# Designing a minibinder against Pneumocystis jirovecii profilin

The target is profilin from Pneumocystis jirovecii: MSWGDYINKSLLETGKITNAAIASREGTSVWASNDGFSLGLDELKILASGFDDPTQILGSGFYLSGKKYVAIRVEGRSIYGKQGSESVYCVQTGKTIIIACFHKTTQTGEAVKIVETLSDYLISVGF

The starting minibinder is: SKEEIERLFRILRFIREELDKRFREFKRTGDKKEAVRYLKALHAKLEEVADAALNSDDWELLQLVQNARGAYLNYLREADPEEWKKAIAEYRSR

Here is the predicted structure of the unmutated complex.
């Protein structure tokens, strides 16, 4: 199963996630994303560093595909951000970062569950 | 509501200005204990109102919370790096 299949089947095809990506945990490469969600490596390095030390993202926010998000919560394995009526939930695994954007019409708990389900699966198969 | 948003702006602007004032006083006096005490008290007030502000869709309000949190963490790091390490651990444990 490709990384693109995880993006499509586990995230986008739920109908609840508007943009999604899977990247290396170190923030050095994008393994998959949907068209129109173009992550820069400079953006990814800042996001990845936030899991280790959240000072920069709490004070300056972070960017994904050129959009700025305010970091709302940083909790161990996750970073939750907002940009107006859009939210993003980012979860680290051992080897990956899963990034999922959703509009305010999706309940946050539902989006979190979708992303965490994929995260738990990737962890279980060694990622 | 519009009134609640305006109230949150006033509180957050006050907190933001007080953070700068207390850090300038620390830079002038070198009094670490006083600085940490005031910075933490202001942070506690910030977090009392942050949930309401962060649950709004008001972009400027979200930016103000972000700016105030950043100021607190940066000023705390300058005044007392050990207290800053504790504050970072608290954010990560949430």
């Amino acid at each position: 199963m490709s990384w693109g299949d995880y993006i499509n089947k586990s995230l986008l095809e739920t109908g609840k996630i508007t943009n999604a990506a899977i990247a290396s945990r170190e923030g050095t490469s994008v393994w998959a994303s949907n068209d129109g969600f173009s992550l820069g490596l400079d953006e990814l390095k800042i996001l990845a560093s936030g899991f280790d030390d959240p000072t920069q993202i709490l004070g300056s926010g972070f960017y994904l595909s050129g959009k700025k998000y305010v970091a709302i919560r940083v909790e161990g394995r996750s970073i939750y951000g907002k940009q107006g009526s859009e939210s993003v939930y980012c979860v680290q695994t051992g080897k990956t970062i899963i990034i999922a954007c959703f509009h305010k019409t999706t309940q946050t708990g539902e989006a979190v569950k979708i992303v965490e389900t994929l995260s738990d699966y990737l962890i279980s198969v060694g990622f | 509501s519009k009134e609640e948003i305006e109230r949150l702006f006033r509180i957050l602007r006050f907190i933001r200005e007080e953070l700068d004032k207390r850090f300038r006083e620390f830079k002038r006096t070198g009094d670490k204990k006083e600085a940490v005490r005031y910075l933490k008290a202001l942070h506690a007030k910030l977090e009392e109102v942050a949930d309401a502000a962060l649950n709004s869709d008001d972009w400027e309000l979200l930016q103000l919370v972000q700016n105030a949190r950043g100021a607190y963490l940066n000023y705390l790091r300058e005044a007392d790096p050990e207290e800053w390490k504790k504050a970072i651990a608290e954010y990560r444990s949430r």

All structures and binding effects here are computed, not measured.

## The third helix and the approach to it

Does pairing Gln63Tyr with Arg69Ile raise binding? Binder Gln63 grazes target Lys68 and Val70, while binder Arg69 hydrogen-bonds to the backbone of target Ile72. Predicted binding falls sharply, so the starting design remains the running best. The candidate has no reliable bound arrangement, leaving the cause open.

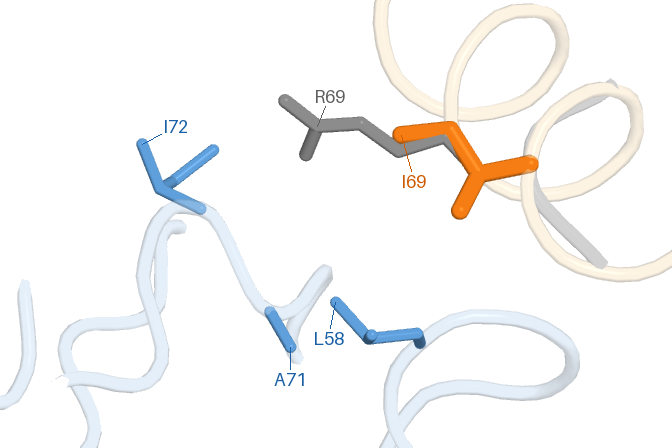
Arg69Ile is overlaid on the earlier pose near target Leu58, Ala71 and Ile72, with the old side chain gray, the new one orange and target residues blue. Throughout, dashed lines are the polar contacts of just the one model drawn; a bond that most other predictions lack is treated as absent in the text.

Binder Leu54 rests on target Ile72 and makes a backbone hydrogen bond to target Lys82, which binder Asn55 brushes. Do Leu54Val and Asn55Tyr leave the target bound more firmly? No, about as firmly in the prediction, and neither is kept. Val54 lies against both target residues and Tyr55 finds no lasting partner. Valine's packing may offset the backbone bonds lost at binder positions 54 and 56.

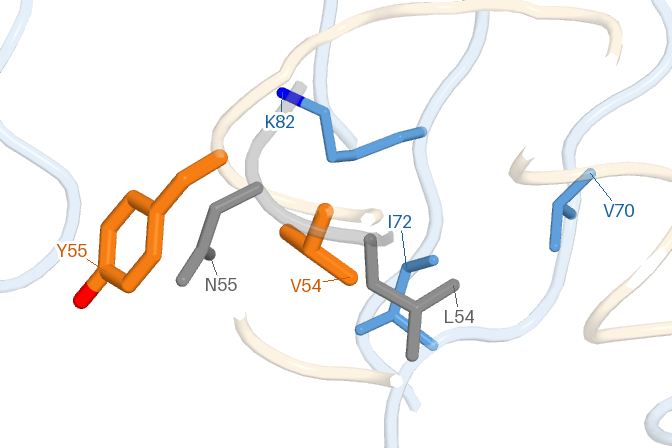
Leu54Val and Asn55Tyr appear with target Val70, Ile72 and Lys82.

## The fourth helix and the acidic loop

Before Trp84His and Arg92Thr go on the order sheet, do they hurt binding? Binder Trp84 skims target Asp53 and Thr55, and binder Arg92 contacts target Asp52, Pro54 and Gly76. No, they are predicted to help, and this becomes the running best. His84 hydrogen-bonds to target Thr55, Thr92 lets go of target Asp52, and binder Asp51 gains a salt bridge to target Arg73. Histidine may suit the threonine hydroxyl, though neither replacement is tested alone.

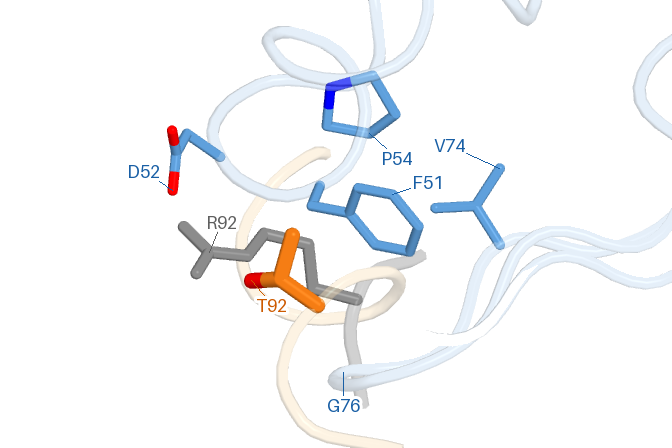
Arg92Thr appears with target Asp52, Pro54 and Gly76.

Binder Val65 has no stable target contact, and binder Tyr91 leans on target Leu58. Do Val65Phe and Tyr91Glu raise predicted binding? They do, and both carry forward. Phe65 stays out of steady contact and Glu91 only grazes that leucine. Binder Arg69 trades its backbone partner Ile72 for Leu58 on the target, but other contacts vanish, so any benefit may be indirect.

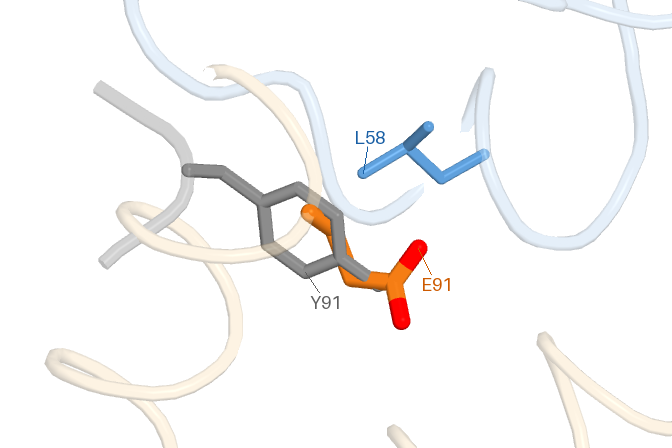
Tyr91Glu appears beside target Leu58, with the old binder laid onto the new pose.

Would Asp57Glu and Glu91Ala hold the target more firmly? Binder Asp57 forms salt bridges with target Lys82 and Lys104 and touches its Gly84, while binder Glu91 brushes target Leu58. No, the modelled hold is about the same, and the running best stands. Glu57 keeps only the Lys104 bridge, and Ala91 makes faint contacts. Retaining the negative charge may be enough here.

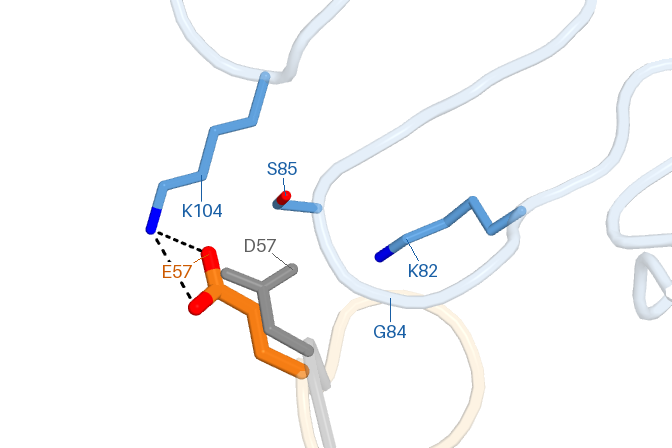
Asp57Glu appears with target Lys82, Gly84 and Lys104.

## The middle of the third helix

Binder Gln66 fits against target Gly59, Ser60 and Val70 and hydrogen-bonds to the backbone of its Gly61; binder Arg94 skims target Glu75. Would ordering Gln66Gly with Arg94Val cost any binding? Yes, predicted binding suffers, and the pair is dropped. Val94 gains a backbone bond to target Arg73, but Gly66 retains only glancing contacts. Losing glutamine's reach and amide is the likely cost.

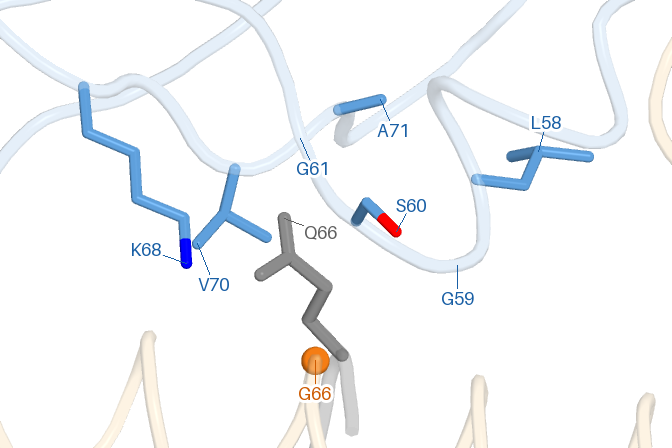
Gln66Gly appears with target Gly59, Ser60, Gly61 and Val70.

Do Arg69Lys and Asn74Gln raise binding? Binder Arg69 rests on target Leu58 and hydrogen-bonds to the target backbone there and at Ala71, while binder Asn74 has no regular partner. They don't; they lower it in the prediction and are discarded. Lys69 hardly reaches the leucine, Gln74 stays unengaged, and binder Leu62 leaves target Val70. Positive charge alone seems a poor substitute for arginine's branched hydrogen-bonding tip.

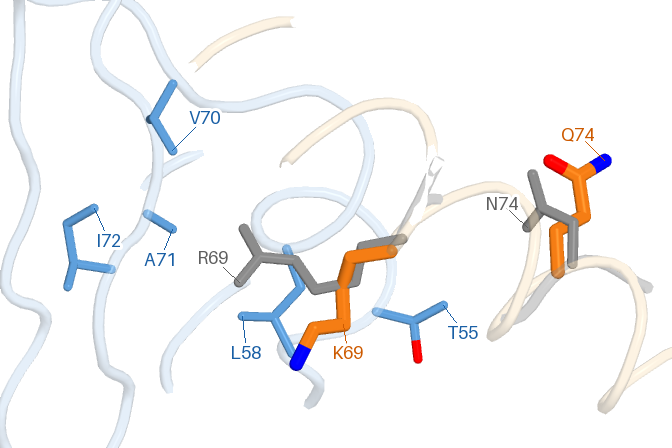
Arg69Lys and Asn74Gln appear with target Thr55, Leu58 and Ala71.

Arg69Leu changes that same backbone-bonding arginine, and Ile88Val shortens a binder side chain lying on target Pro54 and Thr55. Is the target now bound more firmly? No, less firmly as modelled, so neither stays. Leu69 meets target Leu58 without hydrogen bonds, Val88 keeps only target Pro54, and binder Gln66 switches its hydrogen bond to target Lys68. Either replacement could be responsible.

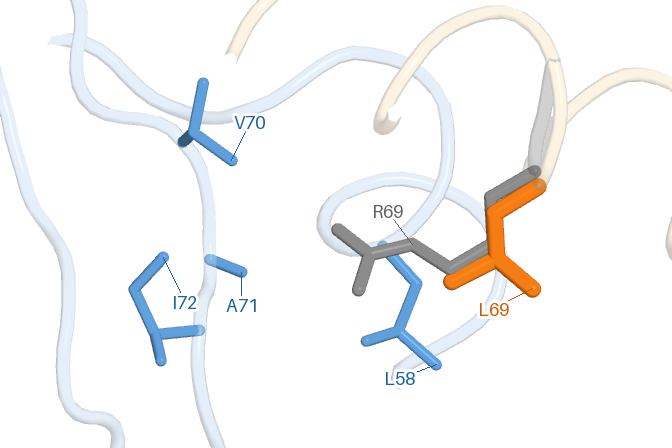
Arg69Leu appears with target Leu58, Val70 and Ala71.

Is there harm in ordering Arg69Met, again replacing the arginine at target Leu58 and Ala71, with Ser93Lys, where serine grazes target Val74? Yes, computed binding drops, and the running best is unchanged. Met69 sits against target Leu58 and Lys93 brushes target Gly76. Like lysine and leucine, methionine fails to reproduce arginine's hydrogen bonds, which suggests that they matter.

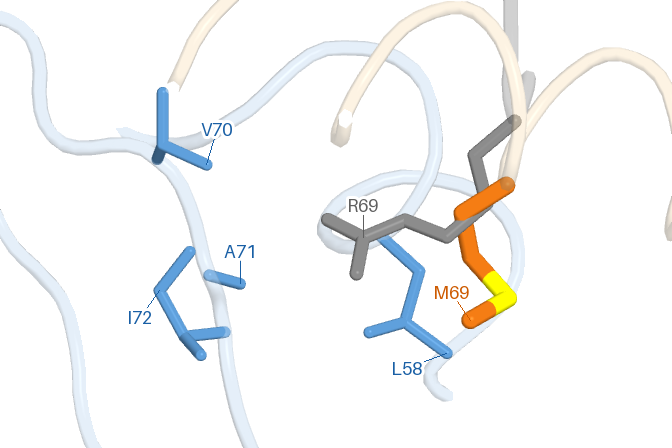
Arg69Met appears with target Leu58, Ala71 and Ile72.

Binder Gly70 and Glu91 lightly touch target Gly59 and Leu58, respectively. Do Gly70Ala and Glu91Asp improve binding? They don't; predicted binding falls steeply, and both are set aside. Ala70 presses on target Gly59, Asp91 remains marginal, and binder Asp57 and Leu62 lose packing. Even a methyl group may hold closely approaching surfaces apart.

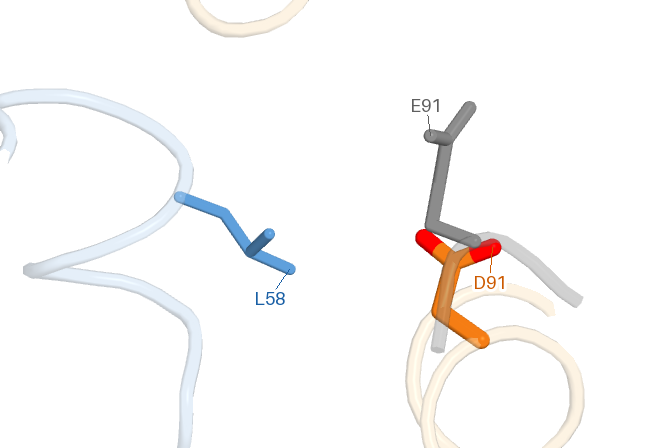
Glu91Asp appears beside target Leu58.

Do Gln66Arg and Leu73Thr give a firmer hold than the running best? Binder Gln66 spans target Gly59 to Gly61 and Val70, and binder Leu73 covers target Leu58. No, the expected hold is far weaker, and neither is kept. No dependable complex emerges, so crowding by arginine and lost hydrophobic cover are only guesses.

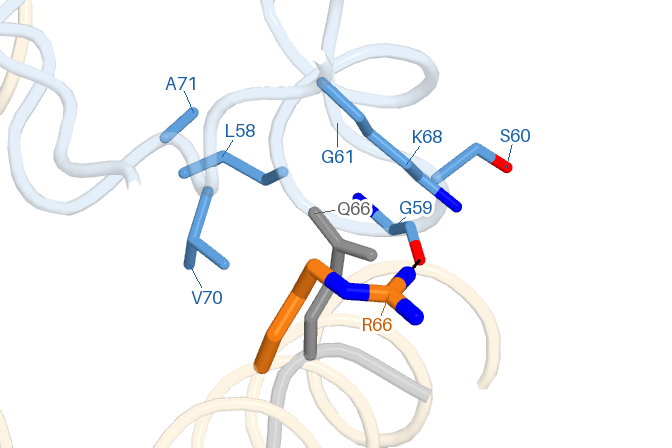
Gln66Arg appears with target Gly59, Ser60, Gly61 and Val70.

## The target's strands and neighboring helix

Binder Asp57 pairs with target Lys82 and Lys104, and binder Leu62 sits on target Val70. Before ordering Asp57Glu with Leu62Lys, should we expect damage? Yes, predicted binding suffers badly, and the candidate is dropped. The binder shifts: Lys62 meets target Ile72, Glu57 disengages, and backbone bonds to target Lys82 disappear. Since Asp57Glu is tolerated in an earlier pairing, placing lysine at a hydrophobic patch is the likelier cause.

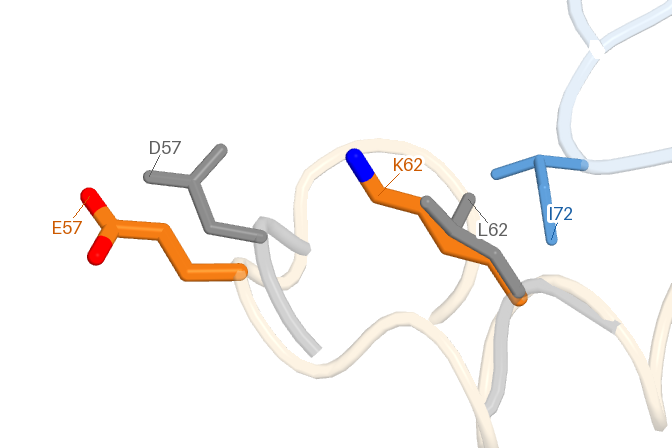
Leu62Lys and Asp57Glu appear with target Ile72, with the old binder laid onto the new pose.

Do Phe9Lys and Thr92Lys raise binding? Binder Phe9, in the first helix, has no lasting target contact, while binder Thr92 lies against target Pro54 and Val74. They do in the prediction, giving a new running best. Lys92 keeps the proline contact and hydrogen-bonds to the backbone of target Asp52. Its reach may help, although Lys9, still unengaged, could contribute indirectly.

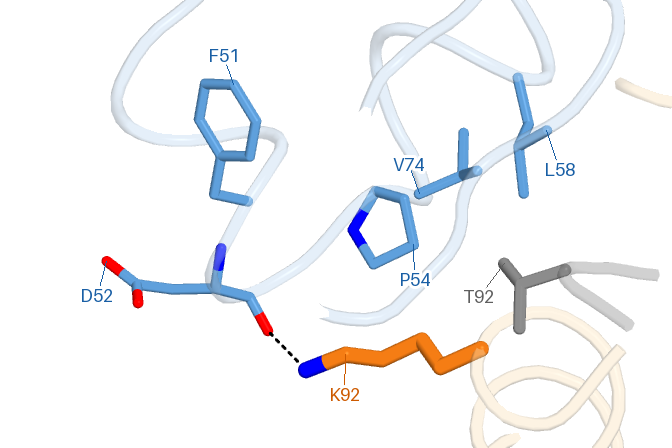
Thr92Lys appears with target Asp52, Pro54 and Val74.

Binder Asp57 still bridges target Lys82 and Lys104, and binder Gln66 still bonds to target Gly61. Will Asp57Gln and Gln66Thr tighten the grip? No, the modelled grip loosens, and both are discarded. Gln57 forms no salt bridges, Thr66 keeps only target Val70, and some backbone bonds to target Lys82 go. Lost charge and lost length could each matter.

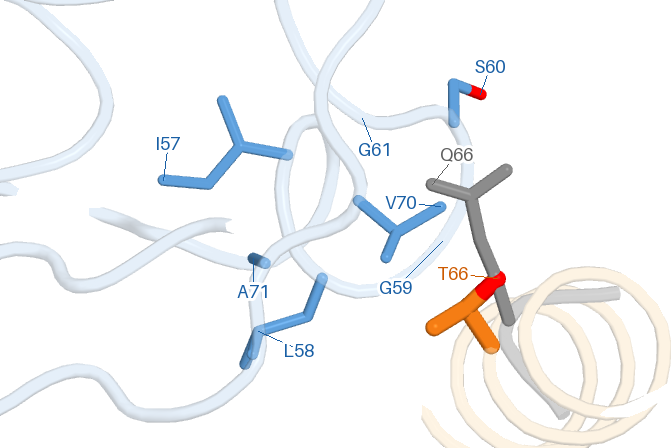
Gln66Thr appears with target Gly59, Ser60, Gly61 and Val70.

Would Leu62Ala and Asn74Ser hurt if ordered together? Binder Leu62 nestles against target Val70 and Lys82, and binder Asn74 now skims target Thr55. Yes, computed binding weakens, so the running best stays. Ala62 keeps only the valine contact, Ser74 has no steady partner, and hydrogen bonds to target Lys68 and Lys82 are lost elsewhere. Together with the lysine result, this suggests that position 62 prefers hydrophobic bulk.

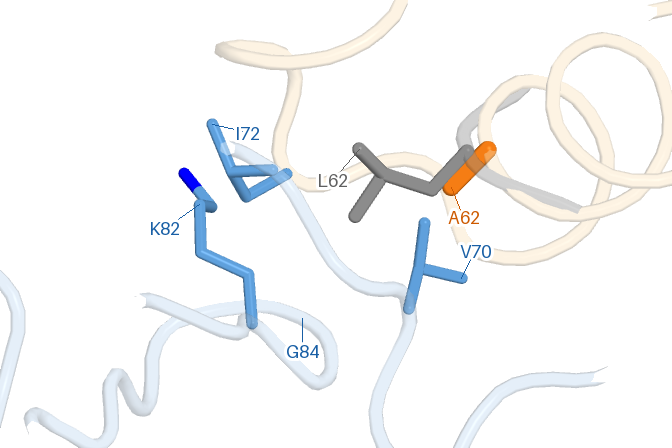
Leu62Ala appears with target Val70, Ile72 and Lys82.

Binder Leu46 makes no consistent target contact, and binder Asn67 just reaches target Gly59. Do Leu46Met and Asn67Arg increase predicted binding? They do, and both join the running best. Met46 remains unengaged and Arg67 only brushes the same glycine, so the contacts do not explain the gain.

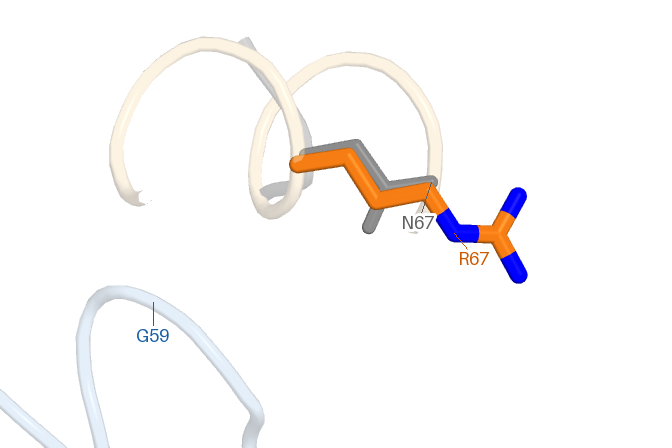
Asn67Arg appears beside target Gly59.

Is the target held more firmly with Gln63Asn and Gly70Ala? Binder Gln63 hydrogen-bonds to target Lys68, and binder Gly70 grazes target Leu58 and Gly59. No, far less firmly by prediction, and neither is adopted. Asn63 preserves the bond, while Ala70 presses on target Gly59 and binder His84 loses target Thr55. Both candidates containing Ala70 fare very poorly, which points to limited room without isolating the cause.

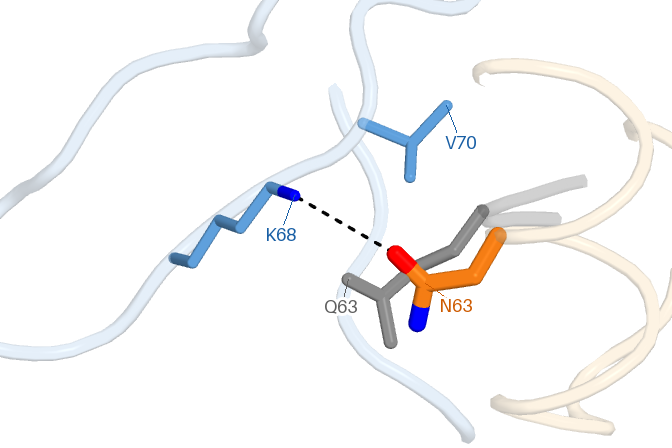
Gln63Asn appears with target Lys68 and Val70.

## The ends of the interface

Binder Trp59 spreads over target Lys68, Tyr69, Val70 and Gln83, while binder Lys92 rests on target Pro54. Before Trp59Phe and Lys92Arg are ordered, do they harm binding? No, their predicted effect is essentially neutral, and they are not kept. Phe59 retains target Lys68 and Gln83, and Arg92 adds a hydrogen bond to the backbone of target Phe51, perhaps balancing the smaller ring.

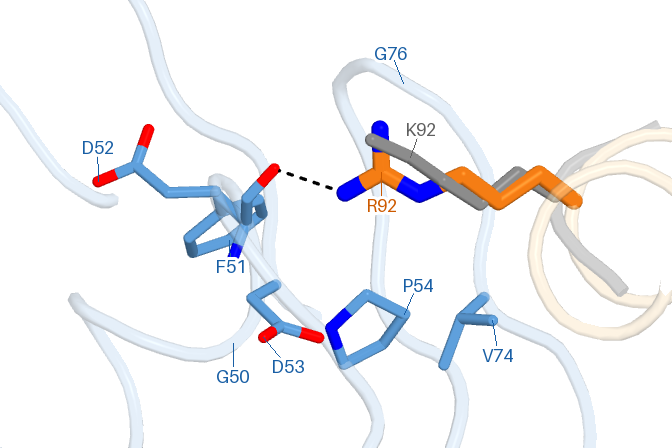
Lys92Arg appears with target Phe51, Asp52 and Pro54.

Binder Ile88 and Lys92 both touch target Pro54, and the isoleucine also meets target Thr55. Do Ile88Tyr and Lys92Pro raise binding? They don't; computed binding is flat, and the running best stands. Tyr88 keeps isoleucine's partners, while Pro92 disengages and binder His84 loses target Thr55. This end of the interface appears forgiving.

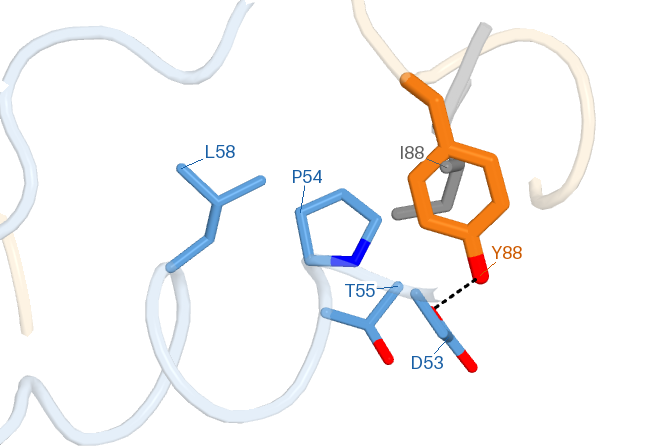
Ile88Tyr appears with target Pro54 and Thr55.

## The whole interface

The best design overall carries Phe9Lys, Leu46Met, Val65Phe, Asn67Arg, Trp84His, Tyr91Glu and Arg92Lys, and is predicted to bind far better than the start, with a confidently modelled interface.

Its sequence is: SKEEIERLKRILRFIREELDKRFREFKRTGDKKEAVRYLKALHAKMEEVADAALNSDDWELLQLFQRARGAYLNYLREADPEEHKKAIAEEKSR

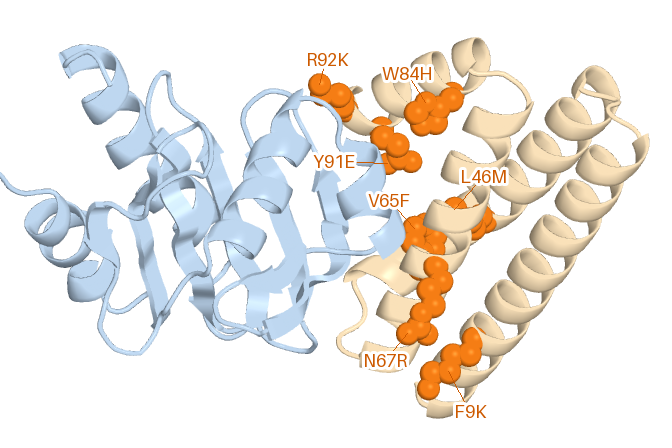
The final complex shows the target in pale blue, the binder in pale orange, and side chains that differ from the start as orange spheres.

The predictions favor a binder whose third helix combines hydrophobic packing with hydrogen bonds to the target's backbone. Binder Gln66 supplies an amide for target Gly61, and binder Arg69 bonds to target Leu58 and Ala71. Around them, binder Leu62 and an aromatic ring at position 59 cover the target's strands near Val70, binder Leu73 meets target Leu58, and binder Gly70 seems to allow a close approach.

At one end, they favor an acidic binder residue at position 57 facing target Lys82 and Lys104. At the other, they favor a sizeable side chain at binder position 88 over target Pro54 and Thr55, with considerable freedom at binder position 92.

Because replacements come in pairs, each preference is an inference. Still, the predictions argue against shrinking or charging binder Leu62, shortening or enlarging Gln66, replacing Arg69, adding a side chain at Gly70, or neutralizing Asp57.